Target, the DNA polymerase III chi subunit from Oceanospirillaceae: MSRADYYILADADPDSRELFLCRLCEKILGLGLNIYIHMPSESDAERLDQRLWAFRPDAFVPHVILGDKPSAPIEIGHGEQRPEHREVFINLALSLPEDAFEFQRIVEIVVQDADVLEATRQNYQRCRDRGVELHRTDMR

Starting nanobody: QLQLVESGGGLVQAGGSLRLSCTASGSTFAMGWFRQGPGKEREFVAVIVISSGRTYYVDSVKGRFTISRDNAKNTLYLQMNSLKSEDTAVYYCAAIDADYPFTQYWGKGTRVTVSS

Here is the predicted structure of the unmutated complex.
Amino acid sequence: MSRADYYILADADPDSRELFLCRLCEKILGLGLNIYIHMPSESDAERLDQRLWAFRPDAFVPHVILGDKPSAPIEIGHGEQRPEHREVFINLALSLPEDAFEFQRIVEIVVQDADVLEATRQNYQRCRDRGVELHRTDMR
Amino acid sequence: QLQLVESGGGLVQAGGSLRLSCTASGSTFAMGWFRQGPGKEREFVAVIVISSGRTYYVDSVKGRFTISRDNAKNTLYLQMNSLKSEDTAVYYCAAIDADYPFTQYWGKGTRVTVSS
Repeated sequence: MSRADYYILADADPDSRELFLCRLCEKILGLGLNIYIHMPSESDAERLDQRLWAFRPDAFVPHVILGDKPSAPIEIGHGEQRPEHREVFINLALSLPEDAFEFQRIVEIVVQDADVLEATRQNYQRCRDRGVELHRTDMR
Repeated sequence: QLQLVESGGGLVQAGGSLRLSCTASGSTFAMGWFRQGPGKEREFVAVIVISSGRTYYVDSVKGRFTISRDNAKNTLYLQMNSLKSEDTAVYYCAAIDADYPFTQYWGKGTRVTVSS
């Protein structure tokens, strides 16, 4: 049975969203779960790849761009390719891809940007319509 | 347990060059350098992903520093050119173990002092 976790931030900017993402990845990795991070574009994926090496003074977090070998517990992608595992899907695109529902856990990070708010509202409804177990964490 | 041994630190004049080395006792997924200047937080400098050869640098060192690795010796290098006083720091080698669960390891650091 899938679950979806919606983290609602007070911030509106992409940089704050991405910083929260980096910190969340560390927490999830500490739970022993593999993570696929879905970015809206190749350039966004490459930027996150760089940031995950550097976002905190004592963080050195194992990750790769999806398709690079060897694989790592955190894989960053865009487009249609997916990891071999179906553990955690973190969505940074506006629309939640249909195959995200194949994963055990879906994560969305909501900032106070109008486009993100509208898109994640629609994604939340899609999760509800499919009977996904929904969890909200209001961090505002 | 992976062990990391840094060397190559020292005193160097501004505009000069220095090469740091870090030898790992076993296989690594990625290796990198962090540094901590006087009164500052530790910051990322550079990383190399071993199998892909991908490298990333903090903006302040791009074009001046080059990270590389000798796979046969399990040795990481940081070539530091055009050194500035703000590059003065303790430089720490970092590594991620090649095997699950990809444990992080840190060296004890090597000091670099850039004088005018």

The site centers on target Trp53, in a helix, and Phe60 and Pro62, in the following loop. A further loop, Asp68 to Pro73, flanks them. Numbering is sequential along each chain, not an antibody scheme.

Every structure and outcome here is computed, not measured. Each variant makes swaps in the nanobody and is compared with the parent sequence, the best design so far.

## Variant 1

Binder Phe29 rests against target Val64, Pro70 and Ala72. What does F29E do?

Prediction: The variant is predicted to bind far worse. It cannot be placed reliably on the target, probably because a charged carboxylate suits this nonpolar patch poorly.

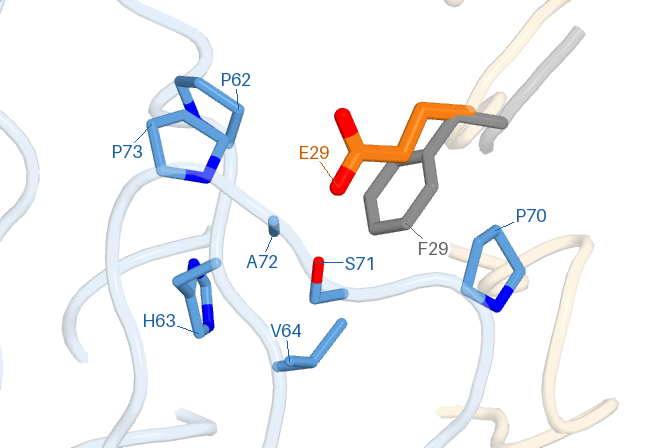
F29E near target Val64, Pro70 and Ala72, with the old side chain gray, the new one orange and target residues blue. Only one of the repeated predictions is pictured each time, with dashes for its possible hydrogen bonds; the text goes by what most predictions agree on, which may be fewer bonds.

## Variant 2

Binder Ala98 has no lasting contact, while Gln104 lies against target Phe60 and hydrogen-bonds to its backbone. How does A98L+Q104R fare?

Prediction: It is predicted to bind better and becomes the parent sequence. Arg104 stays against target Phe60, forms a salt bridge with Glu26 and bonds to the Ala59 backbone. Leu98 grazes target Pro70. The charge pair may help, but neither swap is isolated.

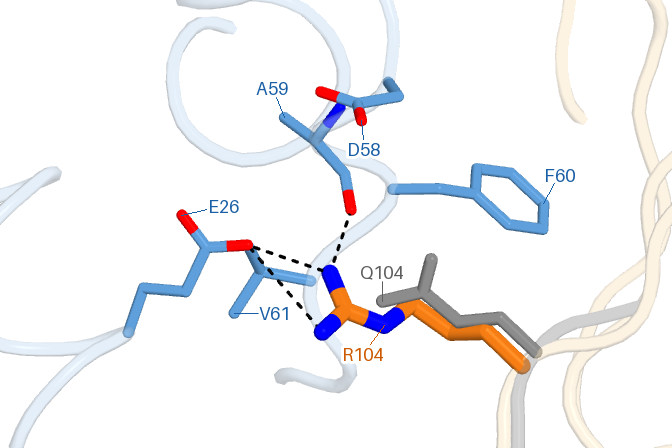
Q104R with target Glu26, Ala59 and Phe60.

## Variant 3

Binder Phe29 covers target Val64, Pro70 and Ala72, and its neighbor Ala30 meets target Trp53. What follows from F29L+A30L?

Prediction: Much worse binding is predicted. Leu29 misses target Val64. Leu30 reaches target Trp53 and Pro62, but binder Val49 and Ile96 lose Trp53, suggesting that the added bulk displaces them.

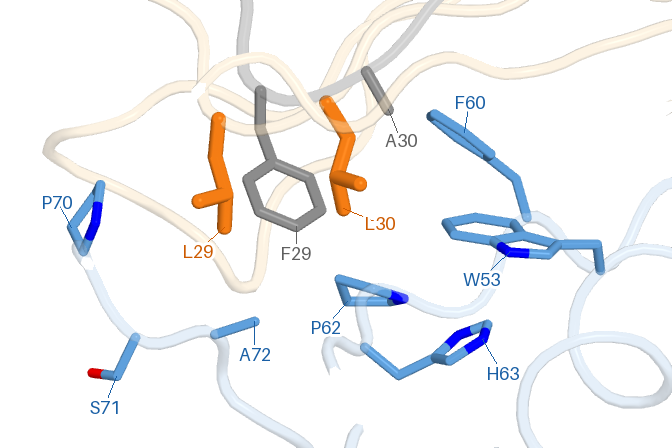
F29L+A30L with target Trp53, Pro62, Pro70 and Ala72.

## Variant 4

Binder Val47 touches target Trp53 and shares Phe60 with binder Ala94. Arg54 forms a salt bridge with target Asp68. What about V47I+R54K+A94L?

Prediction: This combination is predicted to bind far worse. Lys54 pairs with both target Asp49 and Asp68, but binder Ile47, Leu94 and Phe34 all lose target Phe60, and the Glu26 salt bridge disappears. Larger side chains may leave the Phe60 ring too little room.

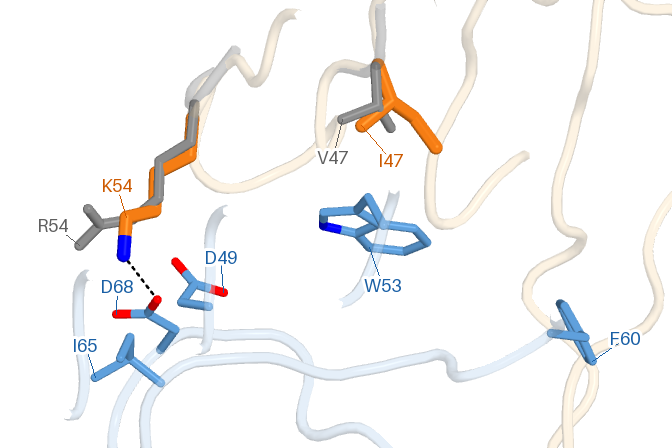
R54K+V47I with target Asp49, Trp53, Phe60 and Asp68.

## Variant 5

Binder Ser51 bonds to the backbone of target Lys69. Ile96 contacts target Trp53, Phe60 and Pro62, and Arg104 engages target Glu26, Ala59 and Phe60. How does S51G+I96L+R104Q compare?

Prediction: The variant is predicted to bind better, and all three swaps carry forward. Leu96 keeps the same partners, and Gln104 regains its bond to the target Phe60 backbone. Gly51 gives up a hydrogen bond, while Ser52 now meets target Asp68 and Arg54 meets target Ile65. Glycine may let that loop settle, or leucine may fit better; their shares cannot be separated.

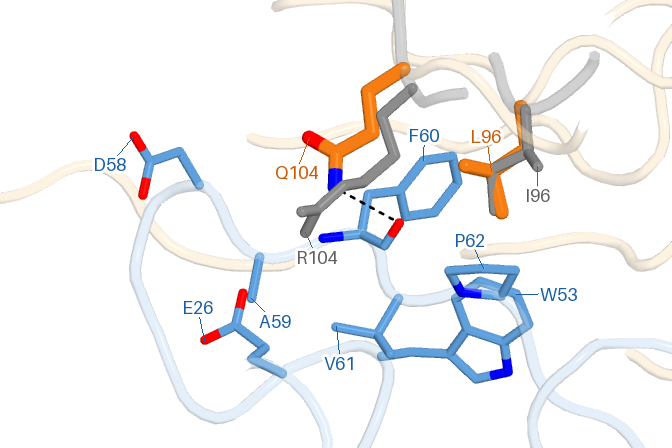
R104Q+I96L with target Glu26, Trp53, Phe60 and Pro62.

## Variant 6

Binder Arg54 meets target Ile65 and Asp68. Tyr56 lies along target Asp49, Gln50 and Trp53, hydrogen-bonding to Asp49, and Leu96 spans target Trp53, Phe60 and Pro62. What does R54N+Y56N+L96N do?

Prediction: It is predicted to bind much worse. Asn54 bonds to target Asp68, Asn56 keeps only target Trp53, and Asn96 keeps only target Phe60, bonding to its backbone. The new hydrogen bonds apparently cannot replace a salt bridge and broad nonpolar contact.

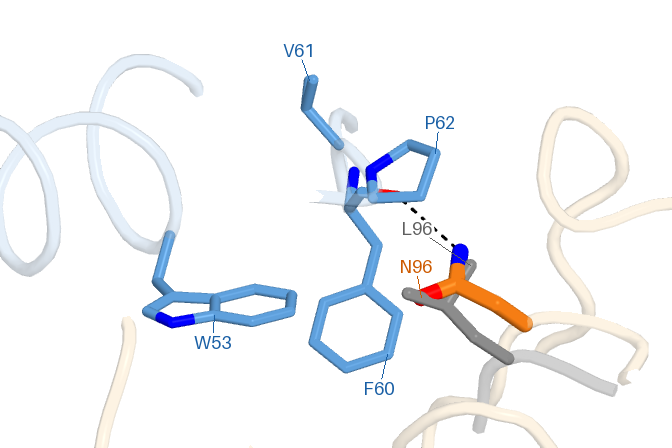
L96N with target Trp53, Phe60 and Pro62.

## Variant 7

Binder Gly51 skims target Lys69 and Pro70, Ser52 touches target Asp68, and Phe102 covers target Pro62, Ala72 and Pro73. What comes of G51R+S52N+F102N?

Prediction: Predicted binding is far worse. Arg51 leans on target Pro70, but both asparagines make only glancing contacts. Losing an aromatic ring against the prolines is one plausible cost.

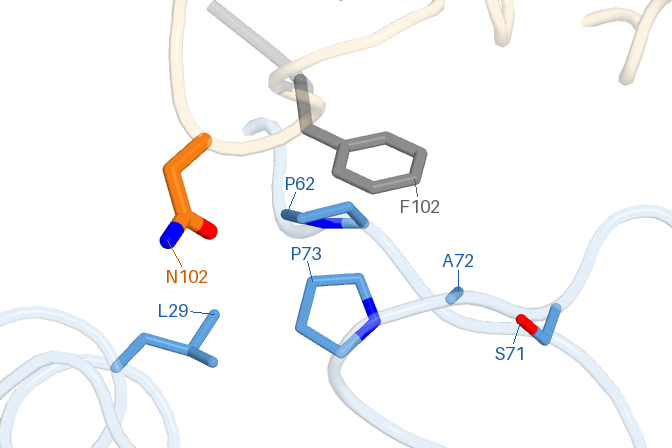
F102N with target Pro62, Ala72 and Pro73.

## Variant 8

Binder Phe29 sits on target Val64, Pro70 and Ala72, and Gln104 bonds to the target Phe60 backbone. How does F29M+Q104L fare?

Prediction: It is predicted to bind about as well, and the parent sequence stays. Met29 shifts to target Pro62, while Leu104 touches target Phe60 without the hydrogen bond. Nonpolar contact may suffice at both positions, though opposing effects could also cancel.

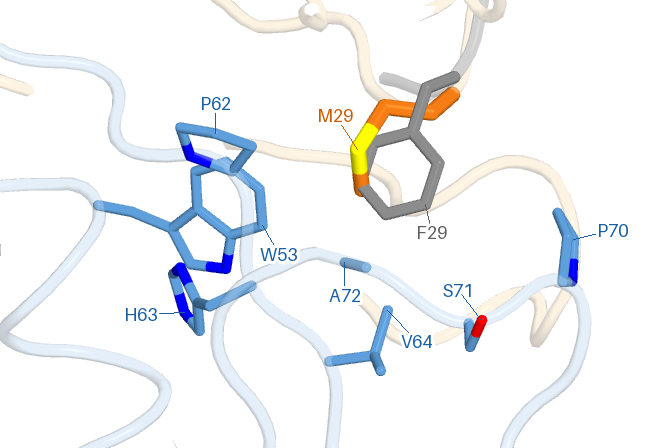
F29M with target Pro62, Val64, Pro70 and Ala72.

## Variant 9

Binder Tyr56 contacts target Asp49, Gln50 and Trp53, and Leu96 contacts target Trp53, Phe60 and Pro62. What happens with Y56S+L96G?

Prediction: The pair is predicted to bind worse. Ser56 only brushes target Gln50 and Trp53, and Gly96 scarcely reaches target Phe60. Such small residues probably leave the target's aromatic rings poorly covered.

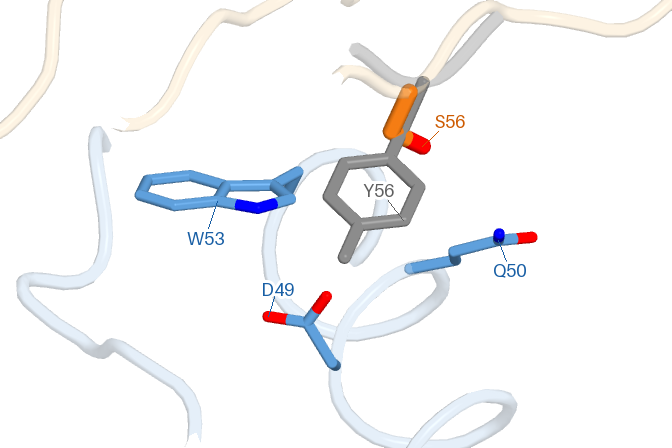
Y56S with target Asp49, Gln50 and Trp53.

## Variant 10

Binder Val49 rests on target Trp53. What is the effect of V49W?

Prediction: Far worse binding is predicted, although Trp49 keeps target Trp53, adds Asp49 and bonds to the His63 backbone. Elsewhere, binder Phe34, Ser52 and Arg54 lose target Pro57, Asp68 and Ile65, respectively. The large ring likely makes its contacts at the expense of the surrounding fit.

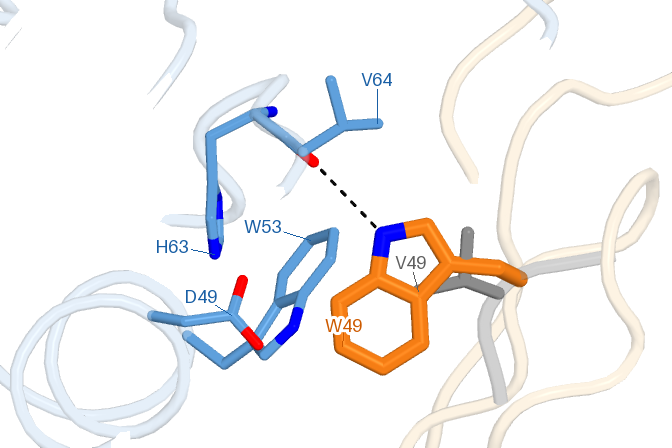
V49W with target Asp49, Trp53 and His63.

## Variant 11

Binder Ala30 and Tyr56 share target Trp53, with Tyr56 also bonding to target Asp49. Phe102 covers target Pro62, Ala72 and Pro73. What about A30M+Y56S+F102A?

Prediction: This variant is predicted to bind much worse. Met30 adds target His63, but Ser56 retains only target Trp53 and Ala102 just grazes target Pro62. Removing two rings probably hurts, and crowding at position 30 may contribute.

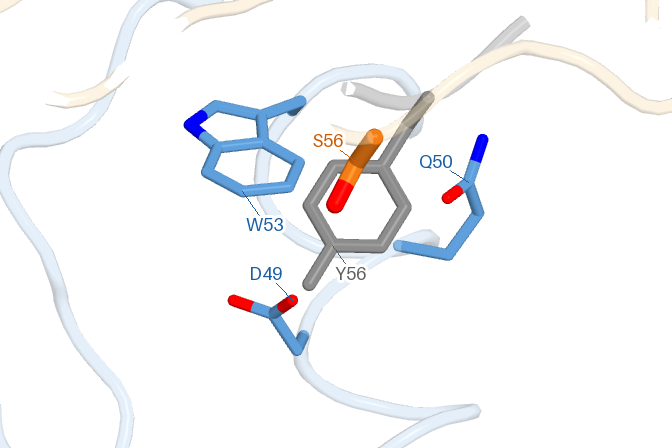
Y56S beside target Asp49, Gln50 and Trp53.

## Variant 12

Binder Arg54, Tyr56 and Gln104 make polar links to target Asp68, Asp49 and the Phe60 backbone, respectively. What does R54W+Y56F+Q104Y do?

Prediction: It is predicted to bind far worse, with no dependable bound arrangement. Lost polar links or added bulk could be responsible, but there are no contacts to decide between them.

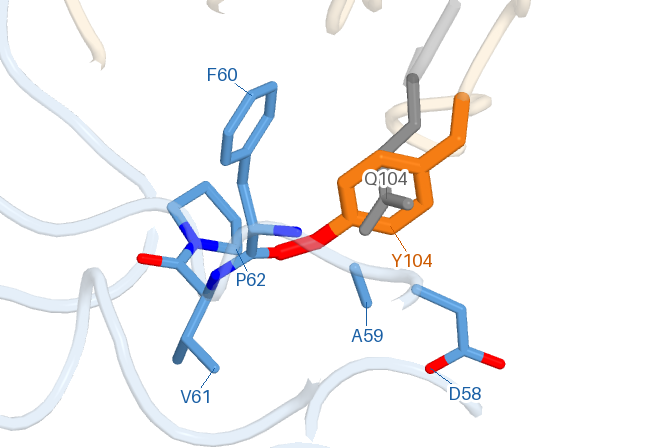
Q104Y with target Asp58 through Pro62.

## Variant 13

Binder Tyr56 hydrogen-bonds to target Asp49, and Phe102 lies over target Pro62, Ala72 and Pro73. How does Y56F+F102I compare?

Prediction: Binding is predicted to be worse. Phe56 keeps the same neighbors but lacks the hydroxyl for that bond. Ile102 holds both prolines and trades target Ala72 for target Leu29. Either the missing hydroxyl or the missing flat ring could explain the decline.

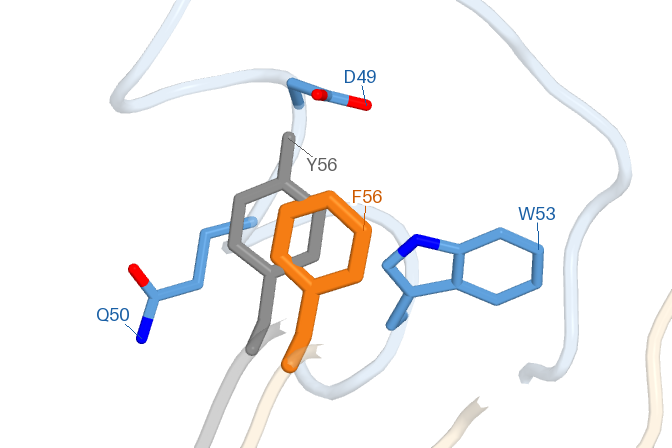
Y56F with target Asp49, Gln50 and Trp53.

## Variant 14

Binder Leu98 lightly touches target Pro70. What follows from L98A?

Prediction: The variant is predicted to bind better and becomes the parent sequence. Ala98 has no persistent contact, but binder Ala30 gains target Phe60, and binder Tyr100 bonds to target Asn34 and meets Ala72. The benefit seems indirect, perhaps from a better-seated loop. Leucine may simply have ridden along in variant 2.

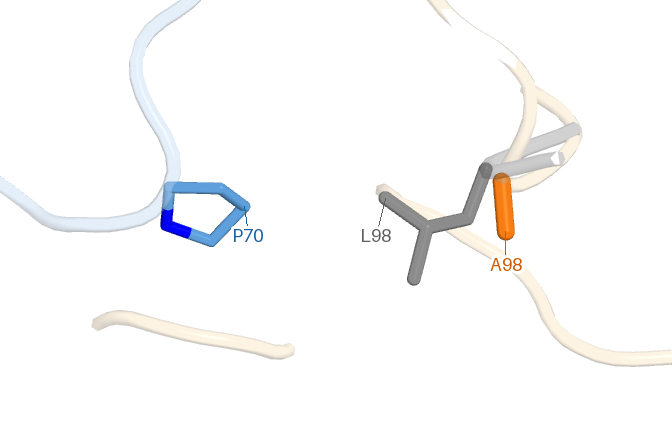
L98A with target Pro70.

## Variant 15

Binder Ser52 touches target Asp68, Leu96 spans target Trp53, Phe60 and Pro62, and Gln104 bonds to the target Phe60 backbone. What comes of S52N+L96I+Q104R?

Prediction: It is predicted to bind far worse. Asn52 bonds to the target Lys69 backbone, and Ile96 keeps leucine's partners. Arg104 again pairs with target Glu26 but now lies near target Arg56. Repulsion may contribute in this setting, though arginine was part of the gain in variant 2 and cannot be blamed alone.

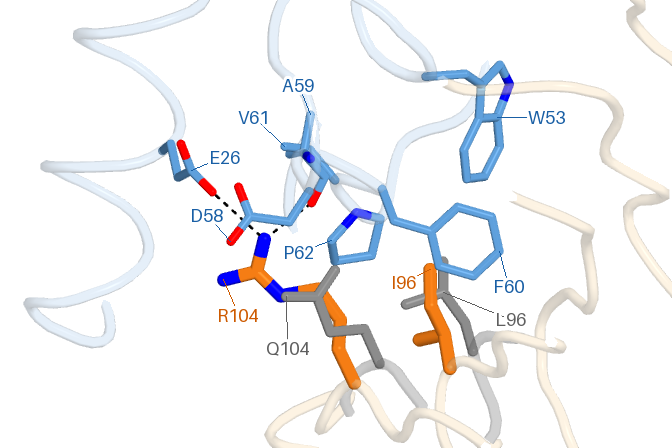
Q104R+L96I with target Glu26, Trp53, Phe60 and Pro62.

## Variant 16

Binder Gly51 skims target Lys69 and Pro70, while Gln104 holds target Phe60. How does G51S+Q104Y fare?

Prediction: Much worse binding is predicted, and no reliable placement emerges. Ser51 was accommodated in the starting design, whereas both variants with Tyr104 lack a settled position, so suspicion falls on the bulky tyrosine.

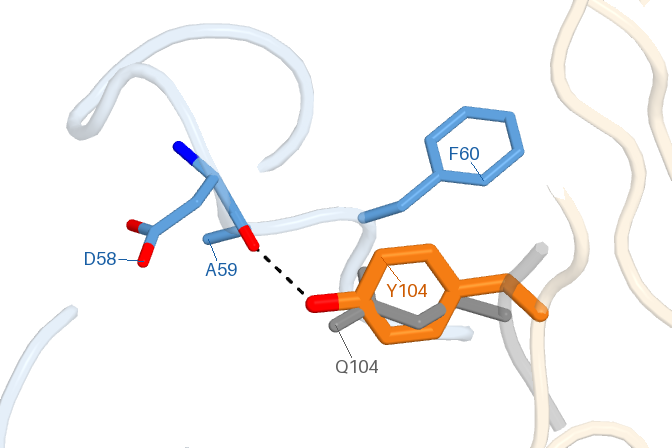
Q104Y with target Asp58, Ala59 and Phe60.

## Variant 17

Binder Gly32 makes faint contact with target Phe60. What does G32N do?

Prediction: The variant is predicted to bind far worse. Asn32 brushes target Trp53, while binder Ala30, Phe34 and Val47 all lose target Phe60. Having no side chain, glycine probably leaves the hollow that this ring occupies.

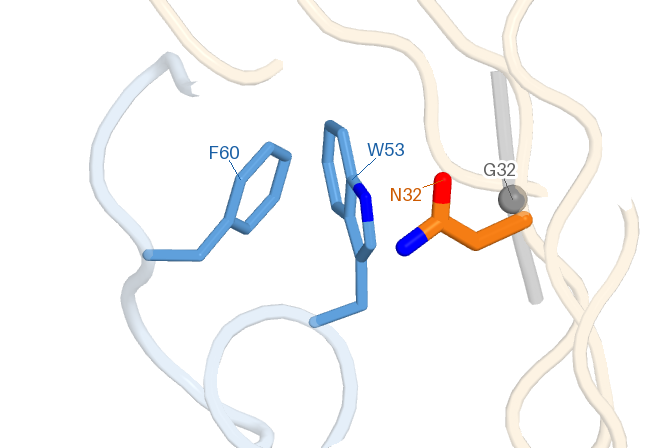
G32N with target Trp53 and Phe60.

## What the target wants

The best design is variant 14: QLQLVESGGGLVQAGGSLRLSCTASGSTFAMGWFRQGPGKEREFVAVIVIGSGRTYYVDSVKGRFTISRDNAKNTLYLQMNSLKSEDTAVYYCAALDADYPFTQYWGKGTRVTVSS

It differs from the start by S51G+I96L, has a confidently modelled interface and is predicted to bind far better.

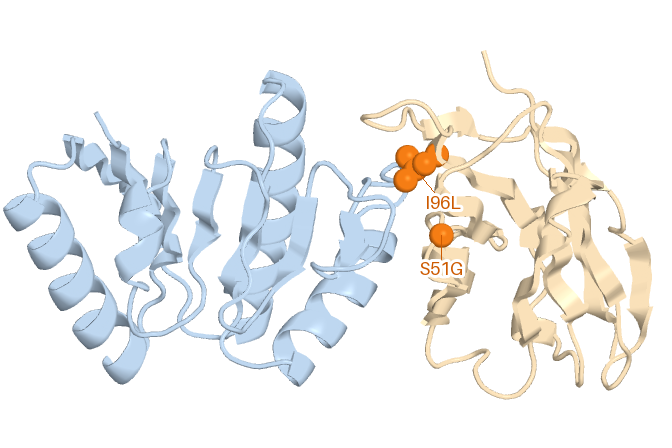
The final complex, with the target pale blue, the binder pale orange and the S51G+I96L changes as orange spheres.

The predictions favor a nonpolar cradle for target Trp53 and Phe60, built from binder Ala30, Phe34, Phe44, Val47, Val49, Ala94 and Leu96, with Gly32 leaving room. Around it, they favor Tyr56 bonding to target Asp49, Arg54 pairing with target Asp68, and Phe102 covering target Pro62 and Pro73. Binder position 29 suits a sizable nonpolar side chain and 104 suits glutamine, although Met29 with Leu104 does about as well. Small residues are preferred at 98 and, less certainly, at 51.

The predictions argue against a negative charge at 29, tyrosine at 104, extra bulk inside the cradle, and small or polar replacements at 56, 96 and 102. The evidence is most direct at 29, 32, 49 and 98, where single swaps isolate the effect.